Tuning a minibinder against a bacterial DUF6883 domain-containing protein

The target is a bacterial DUF6883 domain-containing protein, taken here as this sequence: MKLPDVEKAEIHEAKIIRYLLSTTHRAGKSKASFFMEFGFDPERWEELARALKQHAMDNELTQEERTTFGTRYVIEGRLKAPNGTWLNIRTAWFIDREGDAPRFITAHPLRRRRS

The starting binder has this sequence: SEREARARGLRELVLELAEARLADDPDKREYVRNIVNDPRLFELLVRVVLGEDDDEFEPEEVEEVHELLEFFPEEDVDFFERYLQ

Computed backbone of the complex, before any changes:
């Protein structure tokens, strides 16, 4: 089963710039370091947005949780980075109860070495 | 500390803005209250707003906090960040 209405998926610039590819010297930039190591760049934020949307199109749901205001969807699978590497990524999406376009919530590297 | 005092003020600000932004959605307002009144999830909210490391939190917790932030327009989230700084 895949994300419903994935072709309508919305990924806002602020999610990429503020959270996933933040280049400030603030604490908490570990996600940015991860994605940038594999060639993602805040000046080309659209590349990560496209990769996240493609990730949702290519991989199946691993979780679906209904709430009173909509449904949360989780996808775990591969995402292709600009340097050619395939990354294991968990993405989370939300469809509002009365909406039909999935909104991107956030993404996480899936941890393999820490087990 | 100064950070702790600002965080307490942020919790009240978020609750106040939820009343304004989510006036027609009591379920979303309750979701906001549950997160900001949970000390662990509220600490995570502060870290997410500041762009700080969240590696010690479960992915589901991070997702919940990001969902809360989606209830507010970007200018509110920008204000939350400035408020904490």
């Amino acid at each position: 089963m895949k994300l419903p209405d994935v072709e309508k998926a919305e990924i806002h610039e602020a999610k990429i710039i503020r959270y996933l590819l933040s280049t400030t010297h603030r604490a908490g930039k570990s996600k940015a370091s991860f994605f940038m190591e594999f060639g993602f760049d805040p000046e080309r934020w659209e590349e990560l947005a496209r990769a996240l949307k493609q990730h949702a199109m290519d991989n199946e749901l691993t979780q679906e949780e209904r709430t009173t205001f909509g449904t949360r969807y989780v996808i775990e699978g591969r995402l292709k980075a600009p340097n050619g590497t395939w990354l294991n990524i968990r993405t989370a999406w939300f469809i509002d109860r009365e909406g039909d376009a999935p909104r991107f919530i956030t993404a996480h590297p899936l941890r393999r070495r820490r087990s | 500390s100064e950070r702790e005092a600002r965080a307490r003020g942020l919790r009240e600000l978020v609750l106040e803005l939820a009343e304004a932004r989510l006036a027609d959605d009591p379920d979303k307002r309750e979701y906001v209250r549950n997160i900001v009144n949970d000390p662990r999830l509220f600490e995570l909210l502060v870290r997410v707003v500041l762009g700080e490391d969240d590696d010690e939190f479960e992915p589901e917790e991070v997702e919940e906090v990001h969902e809360l932030l989606e209830f507010f327009p970007e200018e509110d989230v920008d204000f939350f960040e400035r408020y904490l700084q």

All structures and outcomes described here are predictions from a model, and none has been checked by experiment.

The first variant changes binder His66 to Gln, and the modelled interface deteriorates sharply. In the starting design this histidine, on the binder's fourth helix, hydrogen-bonds to target Lys15 and rests against Tyr19, Ile105 and Thr106. With glutamine, the binder has no reliable placement. Glutamine can also form hydrogen bonds, so the shape of the ring probably matters. The starting design remains the incumbent, the best design so far.

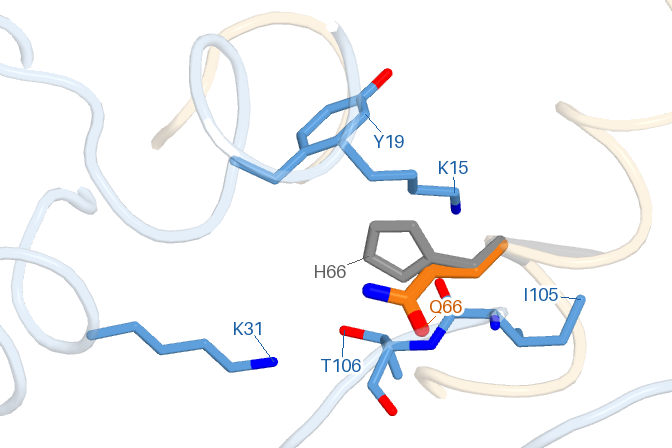
His66 to Gln, overlaid on the earlier pose near target Lys15, Tyr19, Ile105 and Thr106, with the old side chain gray, the new one orange and target residues blue. Throughout, dashed lines are the polar contacts of just the one model drawn; the discussion ignores those that don't recur across predictions.

Changing binder Asp53 to Asn sends computed binding far down. The aspartate sits in a loop and only grazes target Ala27, yet its neutral counterpart leaves the complex poorly defined. So faint a contact does not explain the loss.

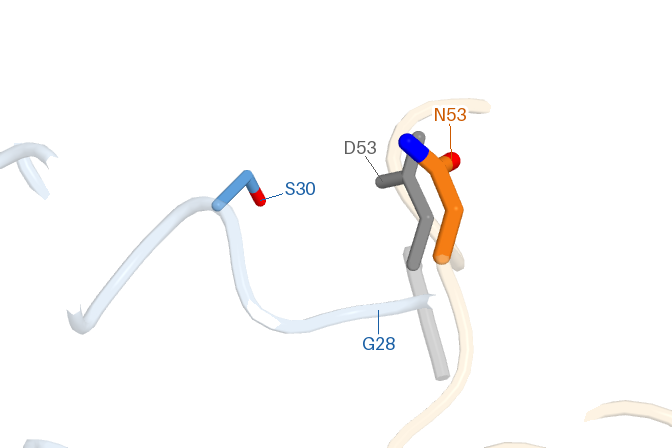
Asp53 to Asn, overlaid on the earlier pose near target Gly28 and Ser30.

With the edit of binder Glu63 to Ala, the modelled interface deteriorates severely. From the fourth helix, the glutamate forms a salt bridge with target Arg90, hydrogen-bonds to His108 and lies against Ala92. Alanine can supply neither polar interaction, which may be why no dependable binding mode emerges.

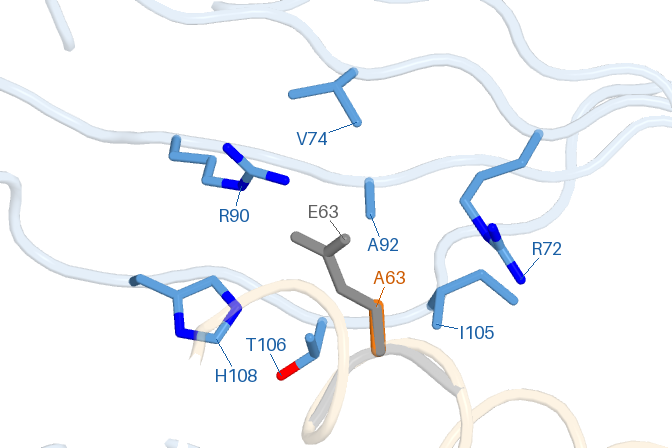
Glu63 to Ala, overlaid on the earlier pose near target Arg90, Ala92 and His108.

The next variant takes binder Asp53 to Glu, and computed binding goes down steeply. The charge is kept and the side chain is just one carbon longer, but the binder's position becomes uncertain. Again, the aspartate's light touch on target Ala27 offers no explanation.

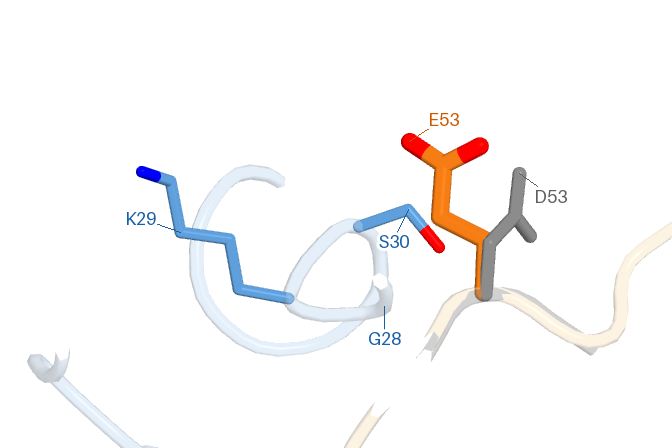
Asp53 to Glu, overlaid on the earlier pose near target Gly28, Lys29 and Ser30.

Editing binder Glu63 to Trp makes the modelled interface deteriorate greatly. A bulky, neutral ring replaces the carboxylate that pairs with target Arg90 and His108, and no convincing complex forms. Extra surface is apparently no substitute for those polar contacts.

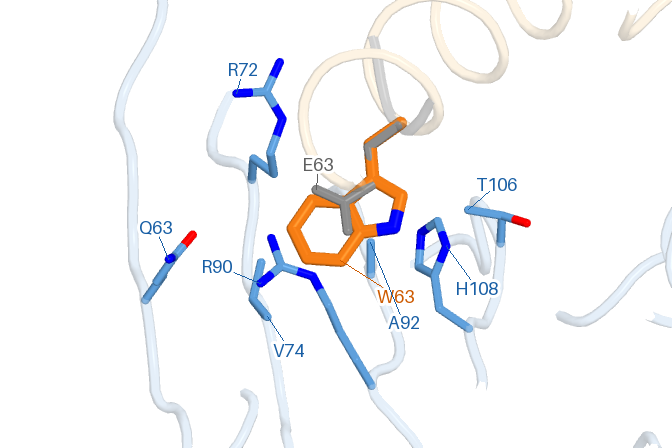
Glu63 to Trp, overlaid on the earlier pose near target Arg72, Arg90 and His108.

When the edit is binder Phe71 to Thr, computed binding goes far down. The phenylalanine, also on the fourth helix, leans on target Phe69, whereas the threonine variant cannot be placed with confidence. A small polar side chain probably cannot cover the target's ring as another aromatic does.

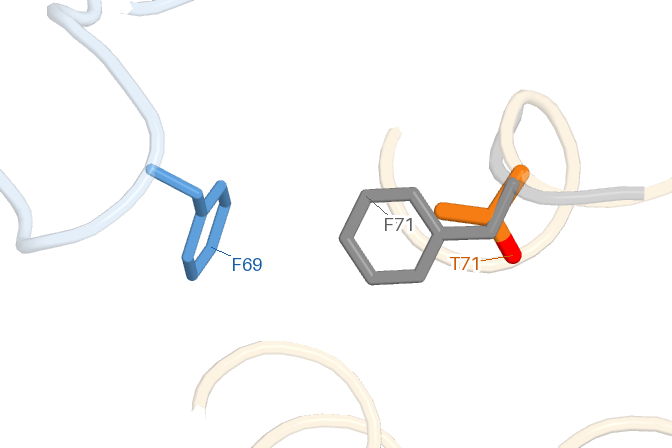
Phe71 to Thr, overlaid on the earlier pose near target Phe69.

Binder Glu63 to Phe follows, and the modelled interface deteriorates badly, leaving the docking uncertain. Like alanine and tryptophan, phenylalanine has no charge to offer target Arg90. The losses with small and large side chains alike suggest that chemistry matters more than volume here.

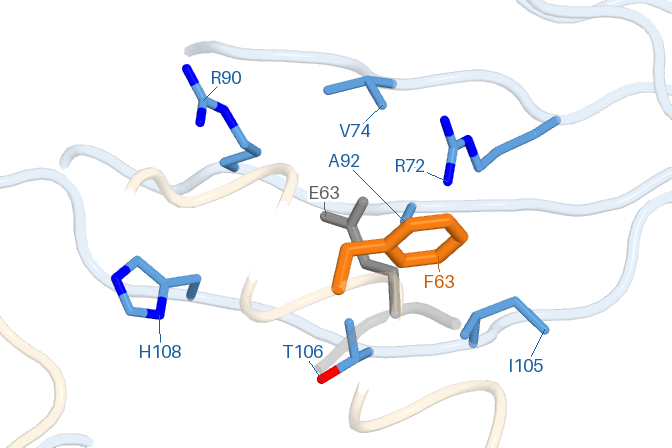
Glu63 to Phe, with target Arg72, Arg90, Ala92 and His108.

Changing binder Val62 to Trp leaves computed binding about level. Either side chain reaches from the fourth helix to target His108. Elsewhere, binder Asp53 gains contact with target Ser30 and a hydrogen bond to the Lys31 backbone, and binder Glu70 meets target Ile105. However, binder Glu63 loses its hydrogen bond to target His108. These shifts may cancel, and the starting design stays the incumbent.

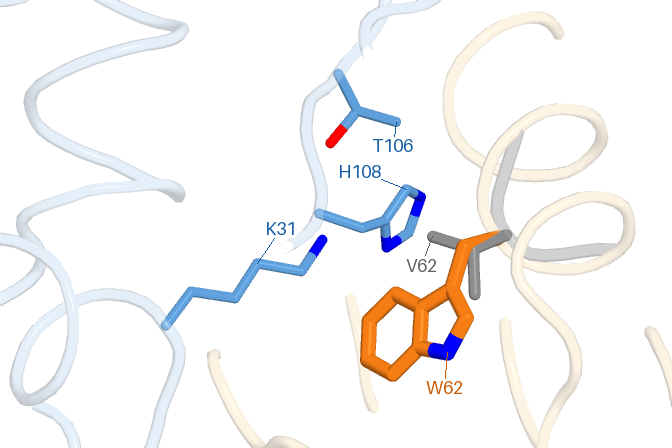
Val62 to Trp, with target Lys31, Thr106 and His108.

With the edit of binder Tyr83 to Val, the modelled interface improves. Neither residue, on the fifth helix, keeps a lasting contact with the target. New hydrogen bonds appear elsewhere, between the backbone of binder Leu50 and target His25, and between binder Asp55 and target Ser30. The effect seems indirect, perhaps a shift in how the binder sits. This variant becomes the incumbent.

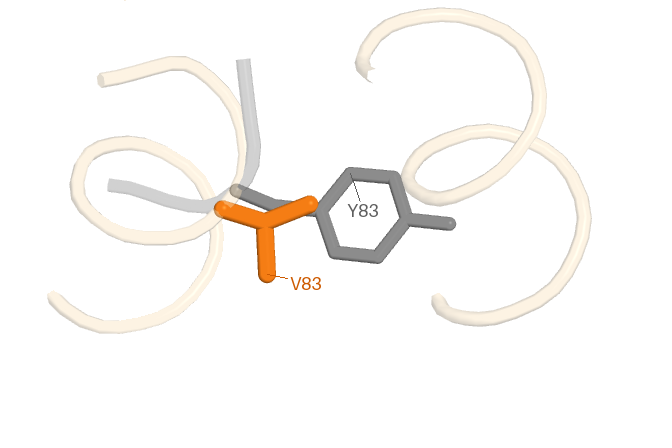
Tyr83 to Val, with no target residue near enough to draw.

On this background, binder Glu63 to Gln drives computed binding sharply down. In the incumbent, the glutamate forms salt bridges with target Arg72 and Arg90 while still engaging Ala92 and His108. Glutamine has nearly the same shape but yields no trustworthy complex, which points to the negative charge as the essential feature.

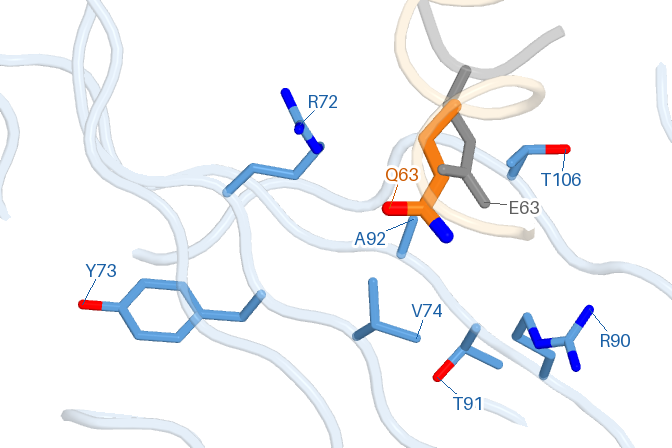
Glu63 to Gln, with target Arg72, Arg90 and Ala92.

Another variant changes binder Glu67 to Asp, and the modelled interface deteriorates severely. In the incumbent, this fourth-helix glutamate lies against target Phe69 and Phe94. With aspartate, the binding mode is unresolved. The shorter side chain plausibly offers those rings less nonpolar surface while still bringing a charge near them.

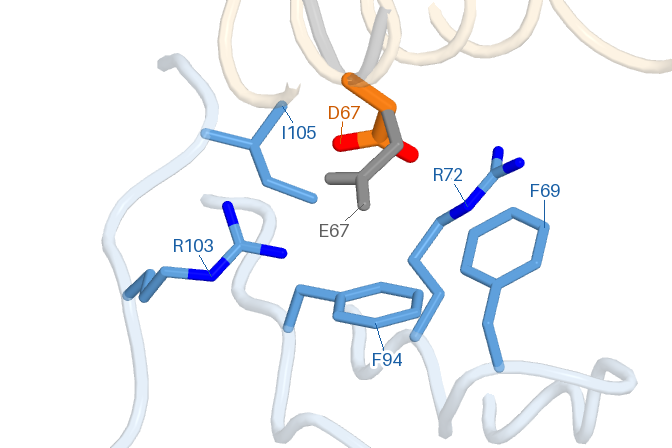
Glu67 to Asp, overlaid on the earlier pose near target Phe69, Arg72 and Phe94.

Editing binder Asp55 to Ser takes computed binding a long way down. The loop aspartate hydrogen-bonds to target Ser30, and the serine variant finds no settled position. A short, neutral hydroxyl may be unable to replace the carboxylate in that bond.

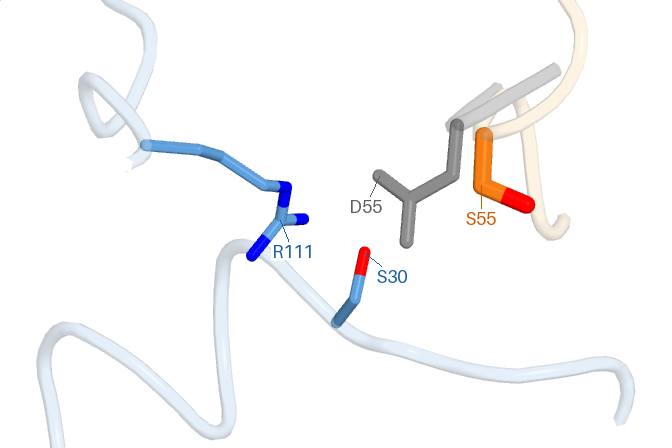
Asp55 to Ser, overlaid on the earlier pose near target Ser30 and Arg111.

For binder Asp55 to Tyr, the modelled interface deteriorates greatly. The aspartate's link to target Ser30 is removed, and the binder's placement is again doubtful. Since neither a small nor a large hydroxyl-bearing residue serves, the carboxylate itself probably matters.

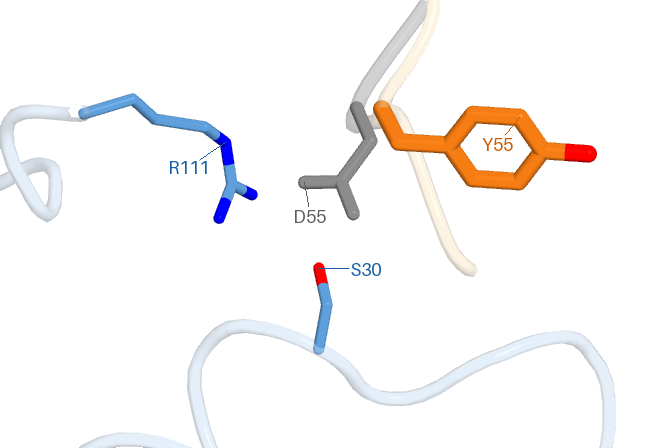
Asp55 to Tyr, overlaid on the earlier pose near target Ser30 and Arg111.

Next comes binder Glu70 to Ser, and computed binding goes up. The glutamate, on the fourth helix, forms salt bridges with target Lys15 and Arg103. Serine gives these up but stays against Arg103 and hydrogen-bonds to it. Meanwhile, binder Glu74 meets target Ala14, and binder Lys28 gains a salt bridge with target Asp96, though it also nears the like charge of Arg103. The smaller residue may let its neighbours settle into contacts that outweigh the losses. Ser70 joins Val83 in the incumbent.

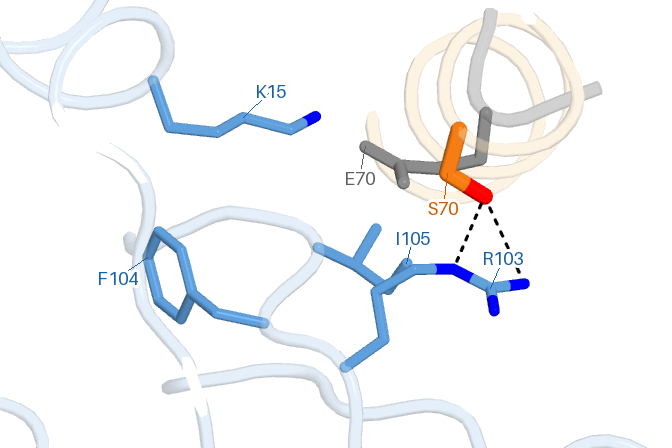
Glu70 to Ser, with target Lys15, Arg103 and Ile105.

After the edit of binder Asp53 to Gln, computed binding is essentially unchanged. The aspartate now just brushes target Gly28, while glutamine rests against Ala27, and binder Lys28 is no longer close to target Arg103. The contacts do not explain why glutamine is tolerated when asparagine and glutamate are not, although those were tried on a different background. The edit is not kept.

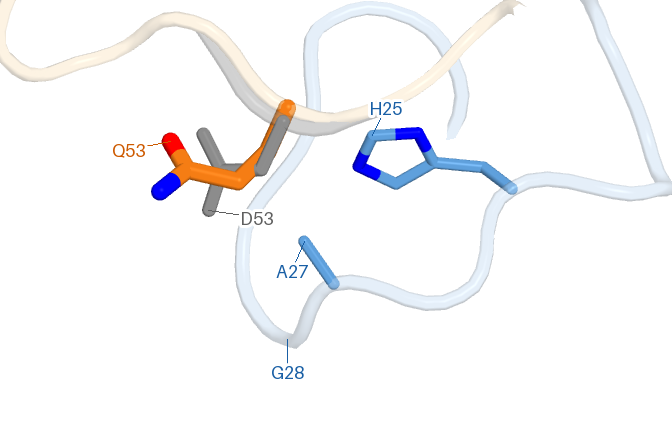
Asp53 to Gln, with target His25, Ala27 and Gly28.

A further variant changes binder Glu67 to Leu, and the modelled interface improves. In the incumbent, the glutamate touches target Phe94 and forms a salt bridge with Arg72. Leucine keeps only the contact with Phe94. Together with the aspartate result, this suggests that the site rewards nonpolar surface more than charge, especially as binder Glu63 still pairs with target Arg72. The edit is carried forward.

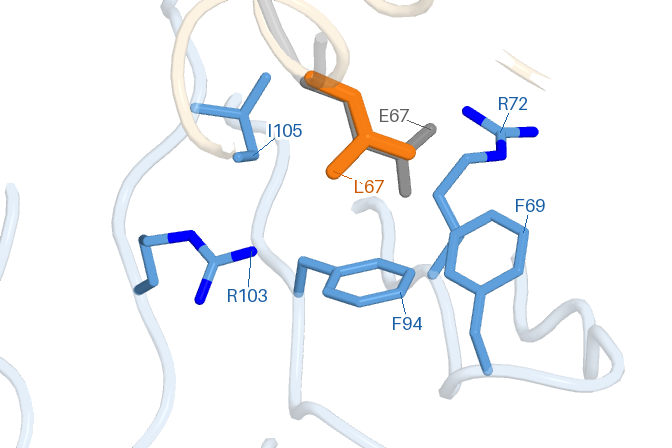
Glu67 to Leu, with target Phe69, Arg72 and Phe94.

The best design overall combines Glu67 to Leu, Glu70 to Ser and Tyr83 to Val. Its interface is modelled with confidence, and its computed binding is far above that of the start. Its sequence is: SEREARARGLRELVLELAEARLADDPDKREYVRNIVNDPRLFELLVRVVLGEDDDEFEPEEVEEVHLLLSFFPEEDVDFFERVLQ

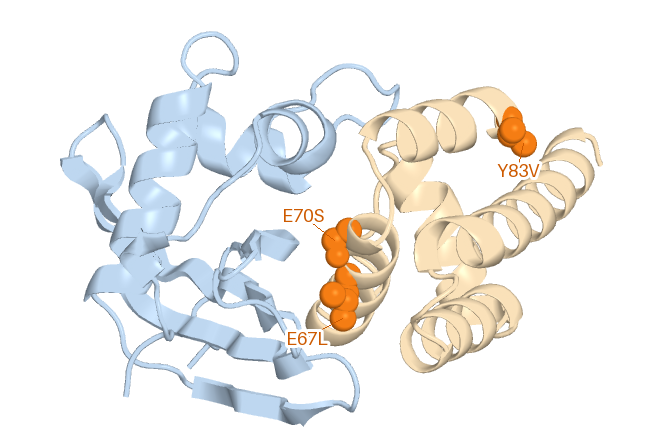
The whole final complex, with the target pale blue, the binder pale orange and the side chains that differ from the start as orange spheres.

Against this target, the predictions favor an interface carried by the binder's fourth helix. It presents a negatively charged Glu63 to target Arg72, Arg90 and His108, the ring of His66 to target Lys15 and Tyr19, and an aromatic Phe71 to target Phe69. A nonpolar Leu67 against target Phe94 and a small, polar Ser70 beside target Arg103 both fare better than glutamate, so a salt bridge is not always worth keeping. Around this core, binder Asp78 and Glu81 pair with target Arg18, and binder Glu60 with target Arg90, though no variant tests their importance.

Beyond the core, the predictions favor valine over tyrosine at binder position 83 and aspartate at 55, and they call for caution at 53, which is sensitive despite its slight contact. The edits to avoid are those that neutralize binder Glu63 or Asp55, remove the rings at 66 or 71, or put a short acid at 67.